# An antibody Fv against a charged face of a RelE/ParE toxin

Arginines and glutamates lie close together on this face of a RelE/ParE family toxin from Gammaproteobacteria, interspersed with aromatic and aliphatic side chains. A binder has to cover the greasy patches while compensating for the water it strips from the charges. The structures and binding effects described here were computed, so they are presumably sensible estimates, but none was measured.

The target sequence: MNKRRIVFSPRASERLAQIATFLSEQGLSNAFIINYLQQFERWLNQVLIEFPDSGIPMPEFGAEIRKVCYKKYSFVYRVTASQIEILTVYRENLP

The starting Fv: VH: EVQLVESGGGLVQPGGSLRLSCAASGFTFSKFDMTWVRQAPGKGLEWVSVIDFDGGTYYADSVKGRFTISRHNSKNTLFLQMNSLRAEDTAVYYCARVDVRDFMDVWGQGTTVTVSS VL: DIQMTQSPSSLSASVGDRVTITCRASQSINNYLNWYQQKPGKAPKLLIFAASSLHTGAPSRFSGSGSGTDFTLTISSLQPEDFATYYCQQSYDGYKYTFGQGTKLEIK

Backbone model:
Amino acid sequence: MNKRRIVFSPRASERLAQIATFLSEQGLSNAFIINYLQQFERWLNQVLIEFPDSGIPMPEFGAEIRKVCYKKYSFVYRVTASQIEILTVYRENLP
Amino acid sequence: EVQLVESGGGLVQPGGSLRLSCAASGFTFSKFDMTWVRQAPGKGLEWVSVIDFDGGTYYADSVKGRFTISRHNSKNTLFLQMNSLRAEDTAVYYCARVDVRDFMDVWGQGTTVTVSS
Amino acid sequence: DIQMTQSPSSLSASVGDRVTITCRASQSINNYLNWYQQKPGKAPKLLIFAASSLHTGAPSRFSGSGSGTDFTLTISSLQPEDFATYYCQQSYDGYKYTFGQGTKLEIK
């Protein structure tokens, strides 16, 4: 079976780098931060590869745009024939 | 319907300041990144600055340190504070909405900034 | 910064012609490239995103292709209303968008 790949857009990758920088400024170790960010990717693979349409629709952005949440972060994504593209990442409870 | 309307353009001397505003309507402003793009007379488009939906700011090198982008989500308004203006900043300034797929799908009509002695 | 170079700077063509405009990035930008149309005195209008995806409301005679560094906008049968300037724009650098210098399309 030819499974889709999770791909992070440049904006999503930079948002993850910003999260890593913020956690480092809070004094968390590099090992903790790496594991923390890897949990996002593992979870997204476990959920979205099997269930690409499971996210909440985001109609203001378009019919194919959906959102899933993990550990208070939202992941906005779209599904194509070969990929699930993570478009951005943000924290749910920020203004 | 989705609209963006710029204001605050005008004539200013070199070294002066202006503040541009962009009023948004017809969409949930707080969910979108917003950007300023300028166009000097007879020239192409030049990206100026972007502010993401949670307040992160980014600037073109040509304006970094002189311009400050900001937003007031409860008032559906985007701002560009322009300080230490130079003749090369003379342009029509557009605000635009940035889709999460990183394209600019809604543009204002622009406001003209002229920096001249 | 990622520089975007368009070719040609201007061209003339007749109604019904197939027109091709190219855009080259100074480094690979995968498919993170958008095309805009701008008519005199008007704001730009999105035509194509992600190199080849037609934006809702853009005429189907417009198509985009390419990946990496070389991209093409094609108008399959030129119409009088397509007289405009066309810009490519990279979104690979999520912090610093850059535009090509533009291609002015004139109708013969």

Numbering runs sequentially along each chain. Binder residues are labelled heavy or light, and unlabelled residues belong to the target.

In the starting model, heavy D33 and heavy D102 formed salt bridges with R11, heavy D52 and heavy D54 with R15, and heavy K31 with E60. Heavy V100 and heavy R101 reached toward F61 and L87, while light-chain tyrosines lay along the stretch from S9 to E14. Each trial was compared with the working design, the best one up to that point.

## Heavy CDR3 and the neighbouring aromatics

Trial 1 combined heavy V100I with light Y97F and was predicted to diminish binding sharply. The valine had rested against F61 and L87, and the tyrosine had hydrogen-bonded to R11. The variant could not be placed reliably. Crowding by the extra carbon or loss of the hydroxyl could have been responsible.

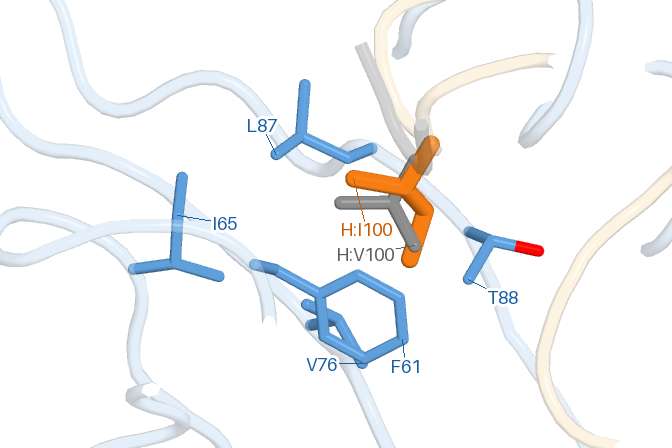
Heavy V100I near F61, L87 and T88, with the old side chain gray, the new one orange and target residues blue, as in all close-ups. These views use one predicted model apiece and draw its polar contacts as dashes; the discussion ignores those that don't recur across predictions.

In trial 2, heavy M104F was predicted to boost binding, and it entered the working design. Neither side chain kept up any contact with the target. The ring may have supported the base of heavy CDR3, but the interface offered no direct explanation.

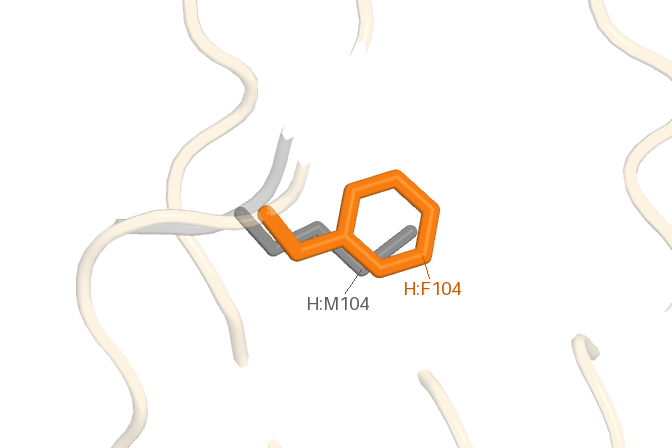
Heavy M104F, with no target residue near enough to draw.

Heavy F32L and light Y32N, in trial 3, brought a large predicted loss of binding. The phenylalanine had lain against F61, while the tyrosine had covered S9 and P10 and hydrogen-bonded to E85. No trustworthy complex emerged, perhaps because the smaller side chains could not replace the broad ring surfaces.

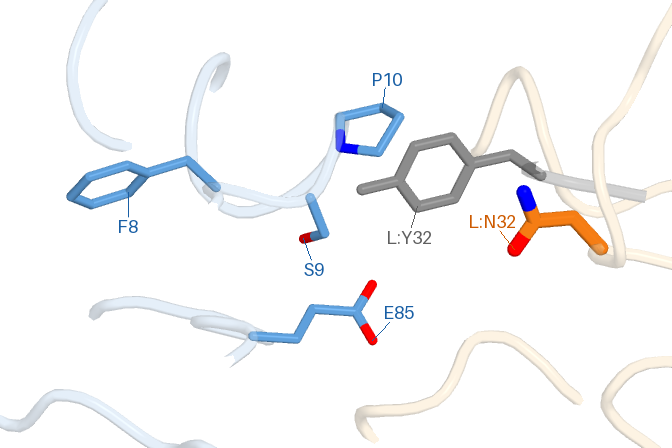
Light Y32N beside S9, P10 and E85.

## The R11 helix and the edges of the site

Trial 4 paired light Y92K with light Y95A, which was predicted to diminish binding. Light position 92 only grazed P10 with either residue, but the alanine gave up the tyrosine's packing against R11 and E14. Heavy V100 also left T88. New links from heavy D52 to R11 and heavy Y58 to E14 apparently did not compensate.

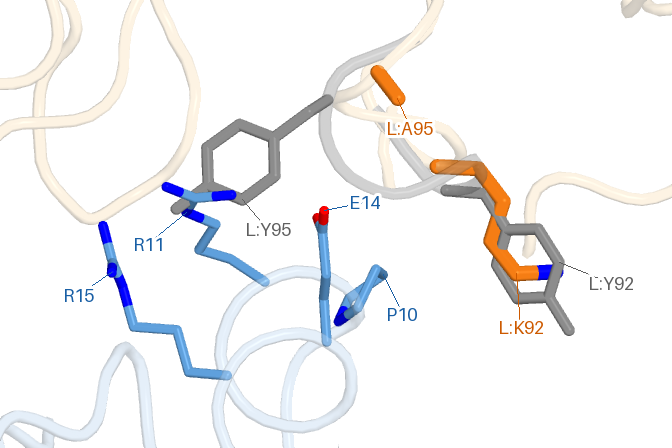
Light Y95A and light Y92K near P10, R11 and E14.

For heavy T28S with heavy V98T, trial 5, the prediction was diminished binding. Heavy position 28 stayed clear of the target, and the threonine at heavy 98 lost the valine's faint touch on R11. Heavy R101 came away from R78, suggesting a small shift of the loop.

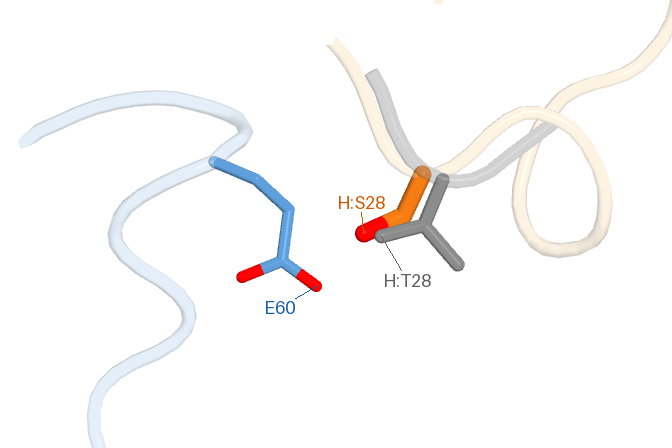
Heavy T28S with E60.

Light Y95N, alone in trial 6, was predicted to diminish binding greatly. The tyrosine's packing against R11 and E14 gave way to an uncertain docking. A short amide probably could not cover the same parts of those long side chains.

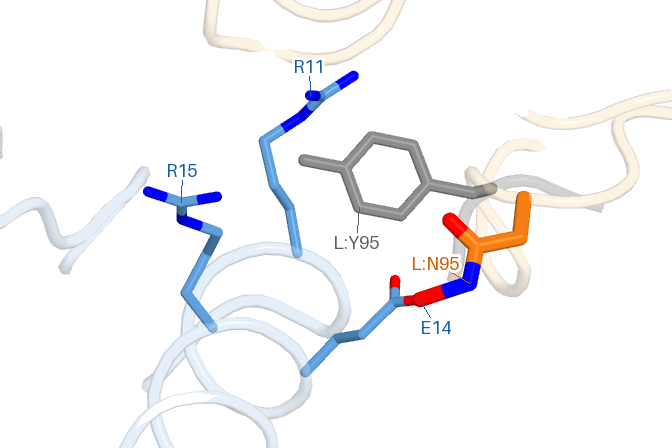
Light Y95N facing R11, E14 and R15.

Trial 7 introduced heavy F53T and light Y95W, and predicted binding fell. The tryptophan kept R11 and E14 and added R15. The threonine, however, lost the phenylalanine's contact with Y90 and only brushed R15. That loss may have outweighed the wider coverage, though the tryptophan could also have fitted poorly.

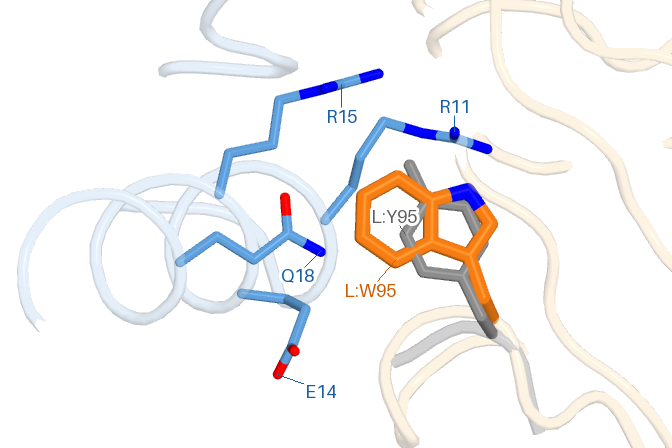
Light Y95W among R11, E14, R15 and Q18.

## The strands and P10

Heavy T28N with heavy R101I, trial 8, was predicted to diminish binding severely, leaving no dependable model of the complex. The threonine had made no lasting contact. The arginine had formed a salt bridge with E64, hydrogen-bonded to the F61 backbone and lain against I65, R78 and L87. Isoleucine has neither that reach nor those polar groups, making it the likelier cause.

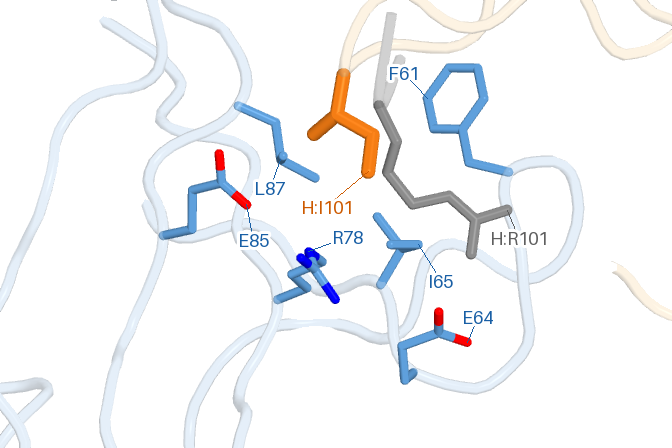
Heavy R101I, laid onto the earlier design's pose, among F61, E64, I65, R78 and L87.

In trial 9, heavy F53N and light Y32Q were predicted to diminish binding steeply. Amides replaced one ring that had met R15 and Y90 and another that had met S9, P10 and E85. The binding position became unclear. Amides can hydrogen-bond, but they offer little nonpolar surface to a proline or tyrosine.

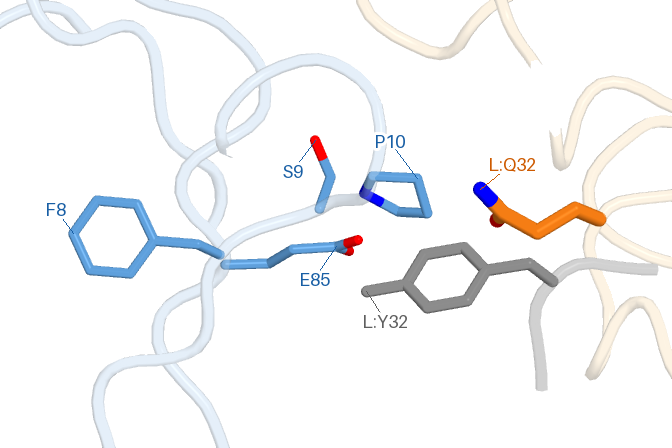
Light Y32Q near S9, P10 and E85.

Trial 10, heavy D102N with light Y32W, also gave a large predicted drop, and the Fv found no convincing position. Asparagine removed the charge that had paired with R11. Tryptophan kept an aromatic surface for P10 but added bulk and lacked the hydroxyl used with E85. The two effects could not be separated.

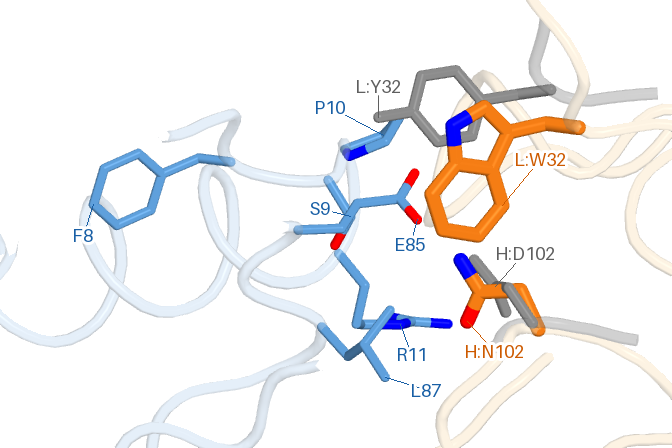
Light Y32W and heavy D102N near P10, R11 and E85.

## Around R11 and R15

On its own, light Y95L was predicted to diminish binding strongly in trial 11. Leucine still touched R11 but lost E14, while heavy D52 gained packing against R15. Hydrophobicity alone seemed insufficient here, although the contacts did not explain why leucine fared worse than the alanine variant of trial 4.

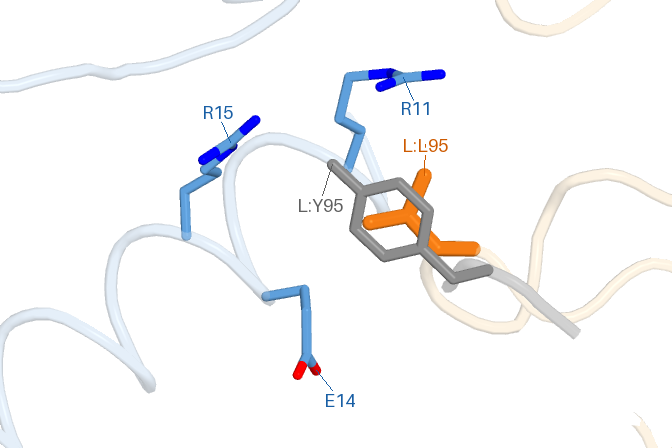
Light Y95L beside R11, E14 and R15.

Trial 12 combined heavy D52L with light S91Y and was predicted to boost binding, so both joined the working design. Leucine traded the R15 salt bridge for packing on the same arginine, and the tyrosine, like the serine, only skimmed P10. Heavy Y58 gained a hydrogen bond to E14, and heavy D102 settled against R11. Light Y32 lost S9 and E85, and light Y97 lost its bond to R11. The benefit may have come from this broader reseating.

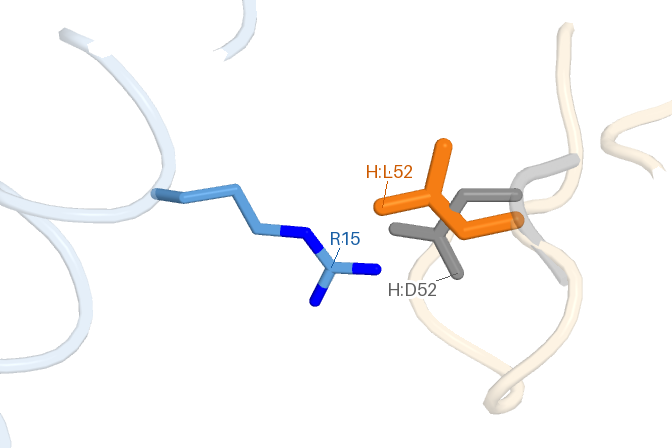
Heavy D52L next to R15.

## The light chain over P10

With heavy D99S and light Y32R, trial 13 was predicted to diminish binding drastically. The aspartate had bonded to R11 through a backbone hydrogen bond, and the tyrosine had covered P10. The variant's placement was unresolved. Losing an acid and adding a base near R11 may have been unfavorable, as may removing the ring.

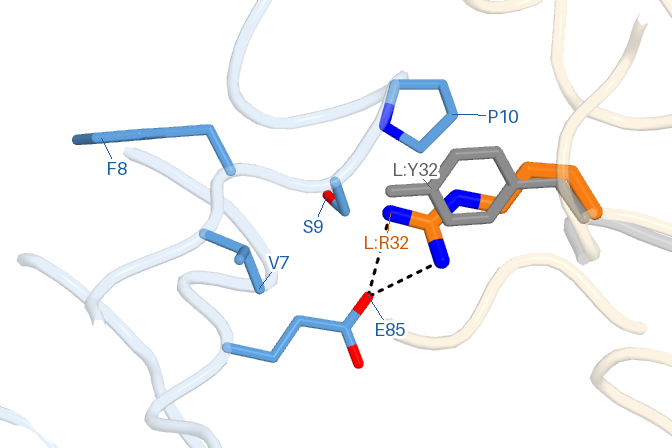
Light Y32R near S9, P10 and E85.

Trial 14 joined light H55Y to the reversion light Y91S, and the pair was predicted to diminish binding. Light position 55 remained off the target, and light 91 stayed marginal at P10. Light Y32 recovered S9 and its hydrogen bond to E85, evidently without enough benefit.

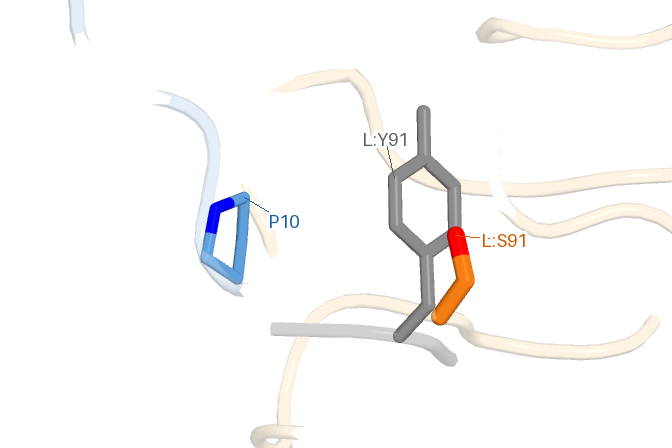
Light Y91S with P10.

Light Y91S by itself, in trial 15, was likewise predicted to diminish binding. Its slight P10 contact persisted and light Y32 regained E85, but heavy Y58 lost E14 and heavy D102 lost its packing against R11. This isolated a contribution from light Y91, which probably acted by positioning other residues.

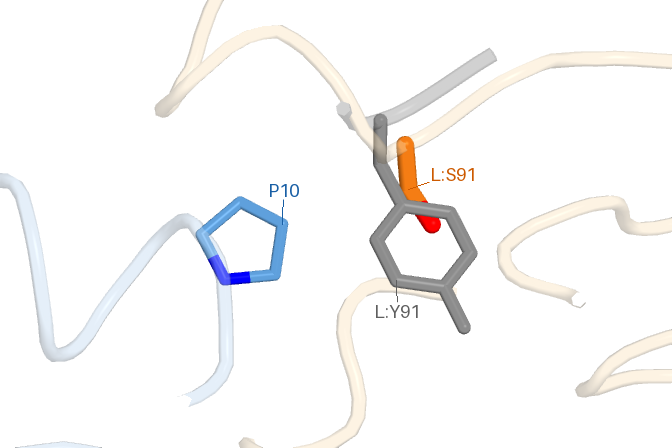
Light Y91S alongside P10.

## Heavy CDR2 and light CDR3

Heavy Y58W, trial 16, left predicted binding essentially unchanged and was not kept. The tyrosine had hydrogen-bonded to E14 and Q18 and leaned on E14, whereas the tryptophan simply rested against Q18. Packing seemed able to substitute for those hydrogen bonds.

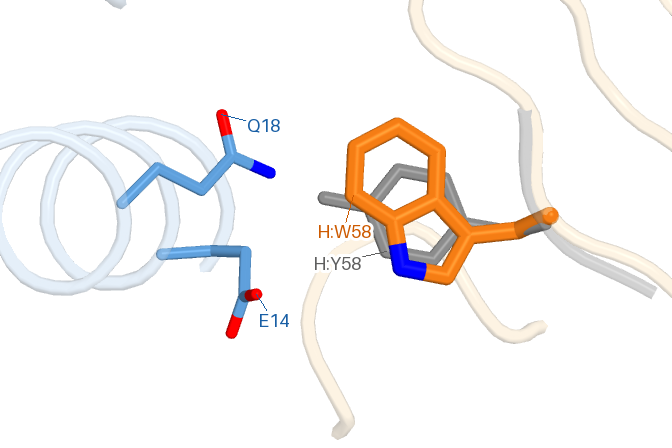
Heavy Y58W near E14 and Q18.

In trial 17, heavy F53Y with light Y91K was predicted to diminish binding. The heavy-chain ring stayed on Y90, and the lysine lightly touched P10 and R11. Light Y32 regained S9 and E85 and light Y92 met P10, but heavy Y58 lost its bond to E14 and light Y95 left R11. As with serine, removing the ring at light 91 may have changed how the Fv sat.

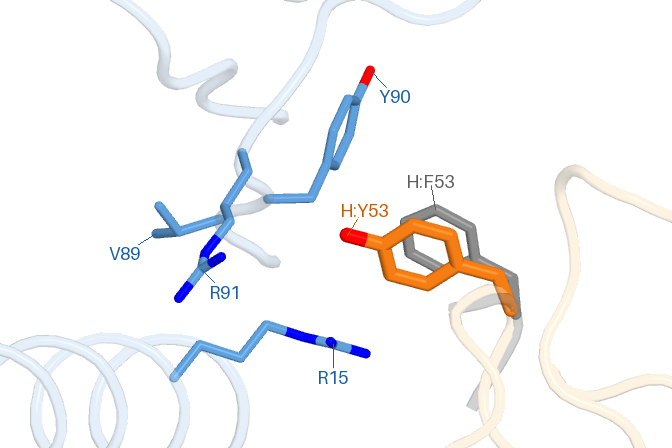
Heavy F53Y among R15, Y90 and R91.

Trial 18 brought heavy L52D together with light Y95R and was predicted to boost binding, making it the working design. The restored aspartate formed salt bridges with R11 and R15. The new arginine lay against R11 despite their like charges, giving up E14 and R15. Heavy D102 lost its salt bridge and packing with R11, and heavy Y58 its bond to E14. Nearby acids may have offset the repulsion, but neither substitution could be credited alone.

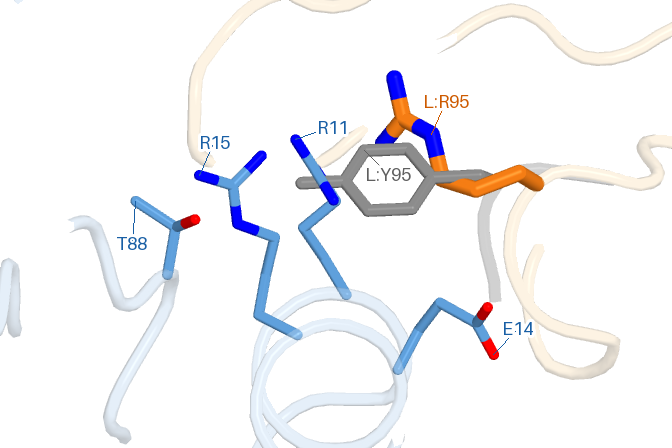
Light Y95R near R11, E14 and R15.

## What the site asks of a binder

The best design overall carried heavy M104F, light S91Y and light Y95R. It had a confidently modelled interface and was predicted to bind far better than the start.

Its sequence: VH: EVQLVESGGGLVQPGGSLRLSCAASGFTFSKFDMTWVRQAPGKGLEWVSVIDFDGGTYYADSVKGRFTISRHNSKNTLFLQMNSLRAEDTAVYYCARVDVRDFFDVWGQGTTVTVSS VL: DIQMTQSPSSLSASVGDRVTITCRASQSINNYLNWYQQKPGKAPKLLIFAASSLHTGAPSRFSGSGSGTDFTLTISSLQPEDFATYYCQQYYDGRKYTFGQGTKLEIK

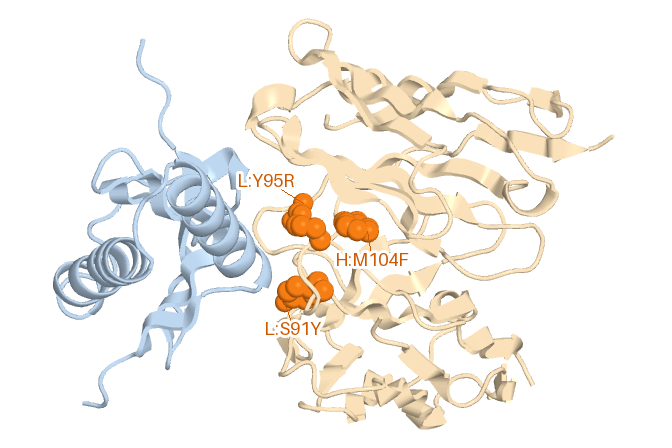
The final complex, with the target pale blue, the binder pale orange and side chains that differ from the start as orange spheres.

The predictions favor acids facing R11 and R15, supplied by heavy D33, heavy D52 and heavy D54, although leucine at heavy 52 was workable. They favor long basic side chains toward the glutamates, with heavy K31 at E60 and especially heavy R101 at E64 and the F61 backbone. The nonpolar patches were served by heavy F32 and heavy V100 on F61, heavy F53 on Y90, and light Y32 and light Y91 on P10. Phenylalanine at heavy 104 helped without touching the target, and heavy 58 accepted tyrosine or tryptophan.

Light 95 did best with tyrosine, or with arginine alongside heavy D52, and asparagine and leucine are best avoided there. The predictions also disfavor serine at light 91 and caution against replacing light Y32, heavy F53 or heavy R101, though those three were only ever changed together with another residue.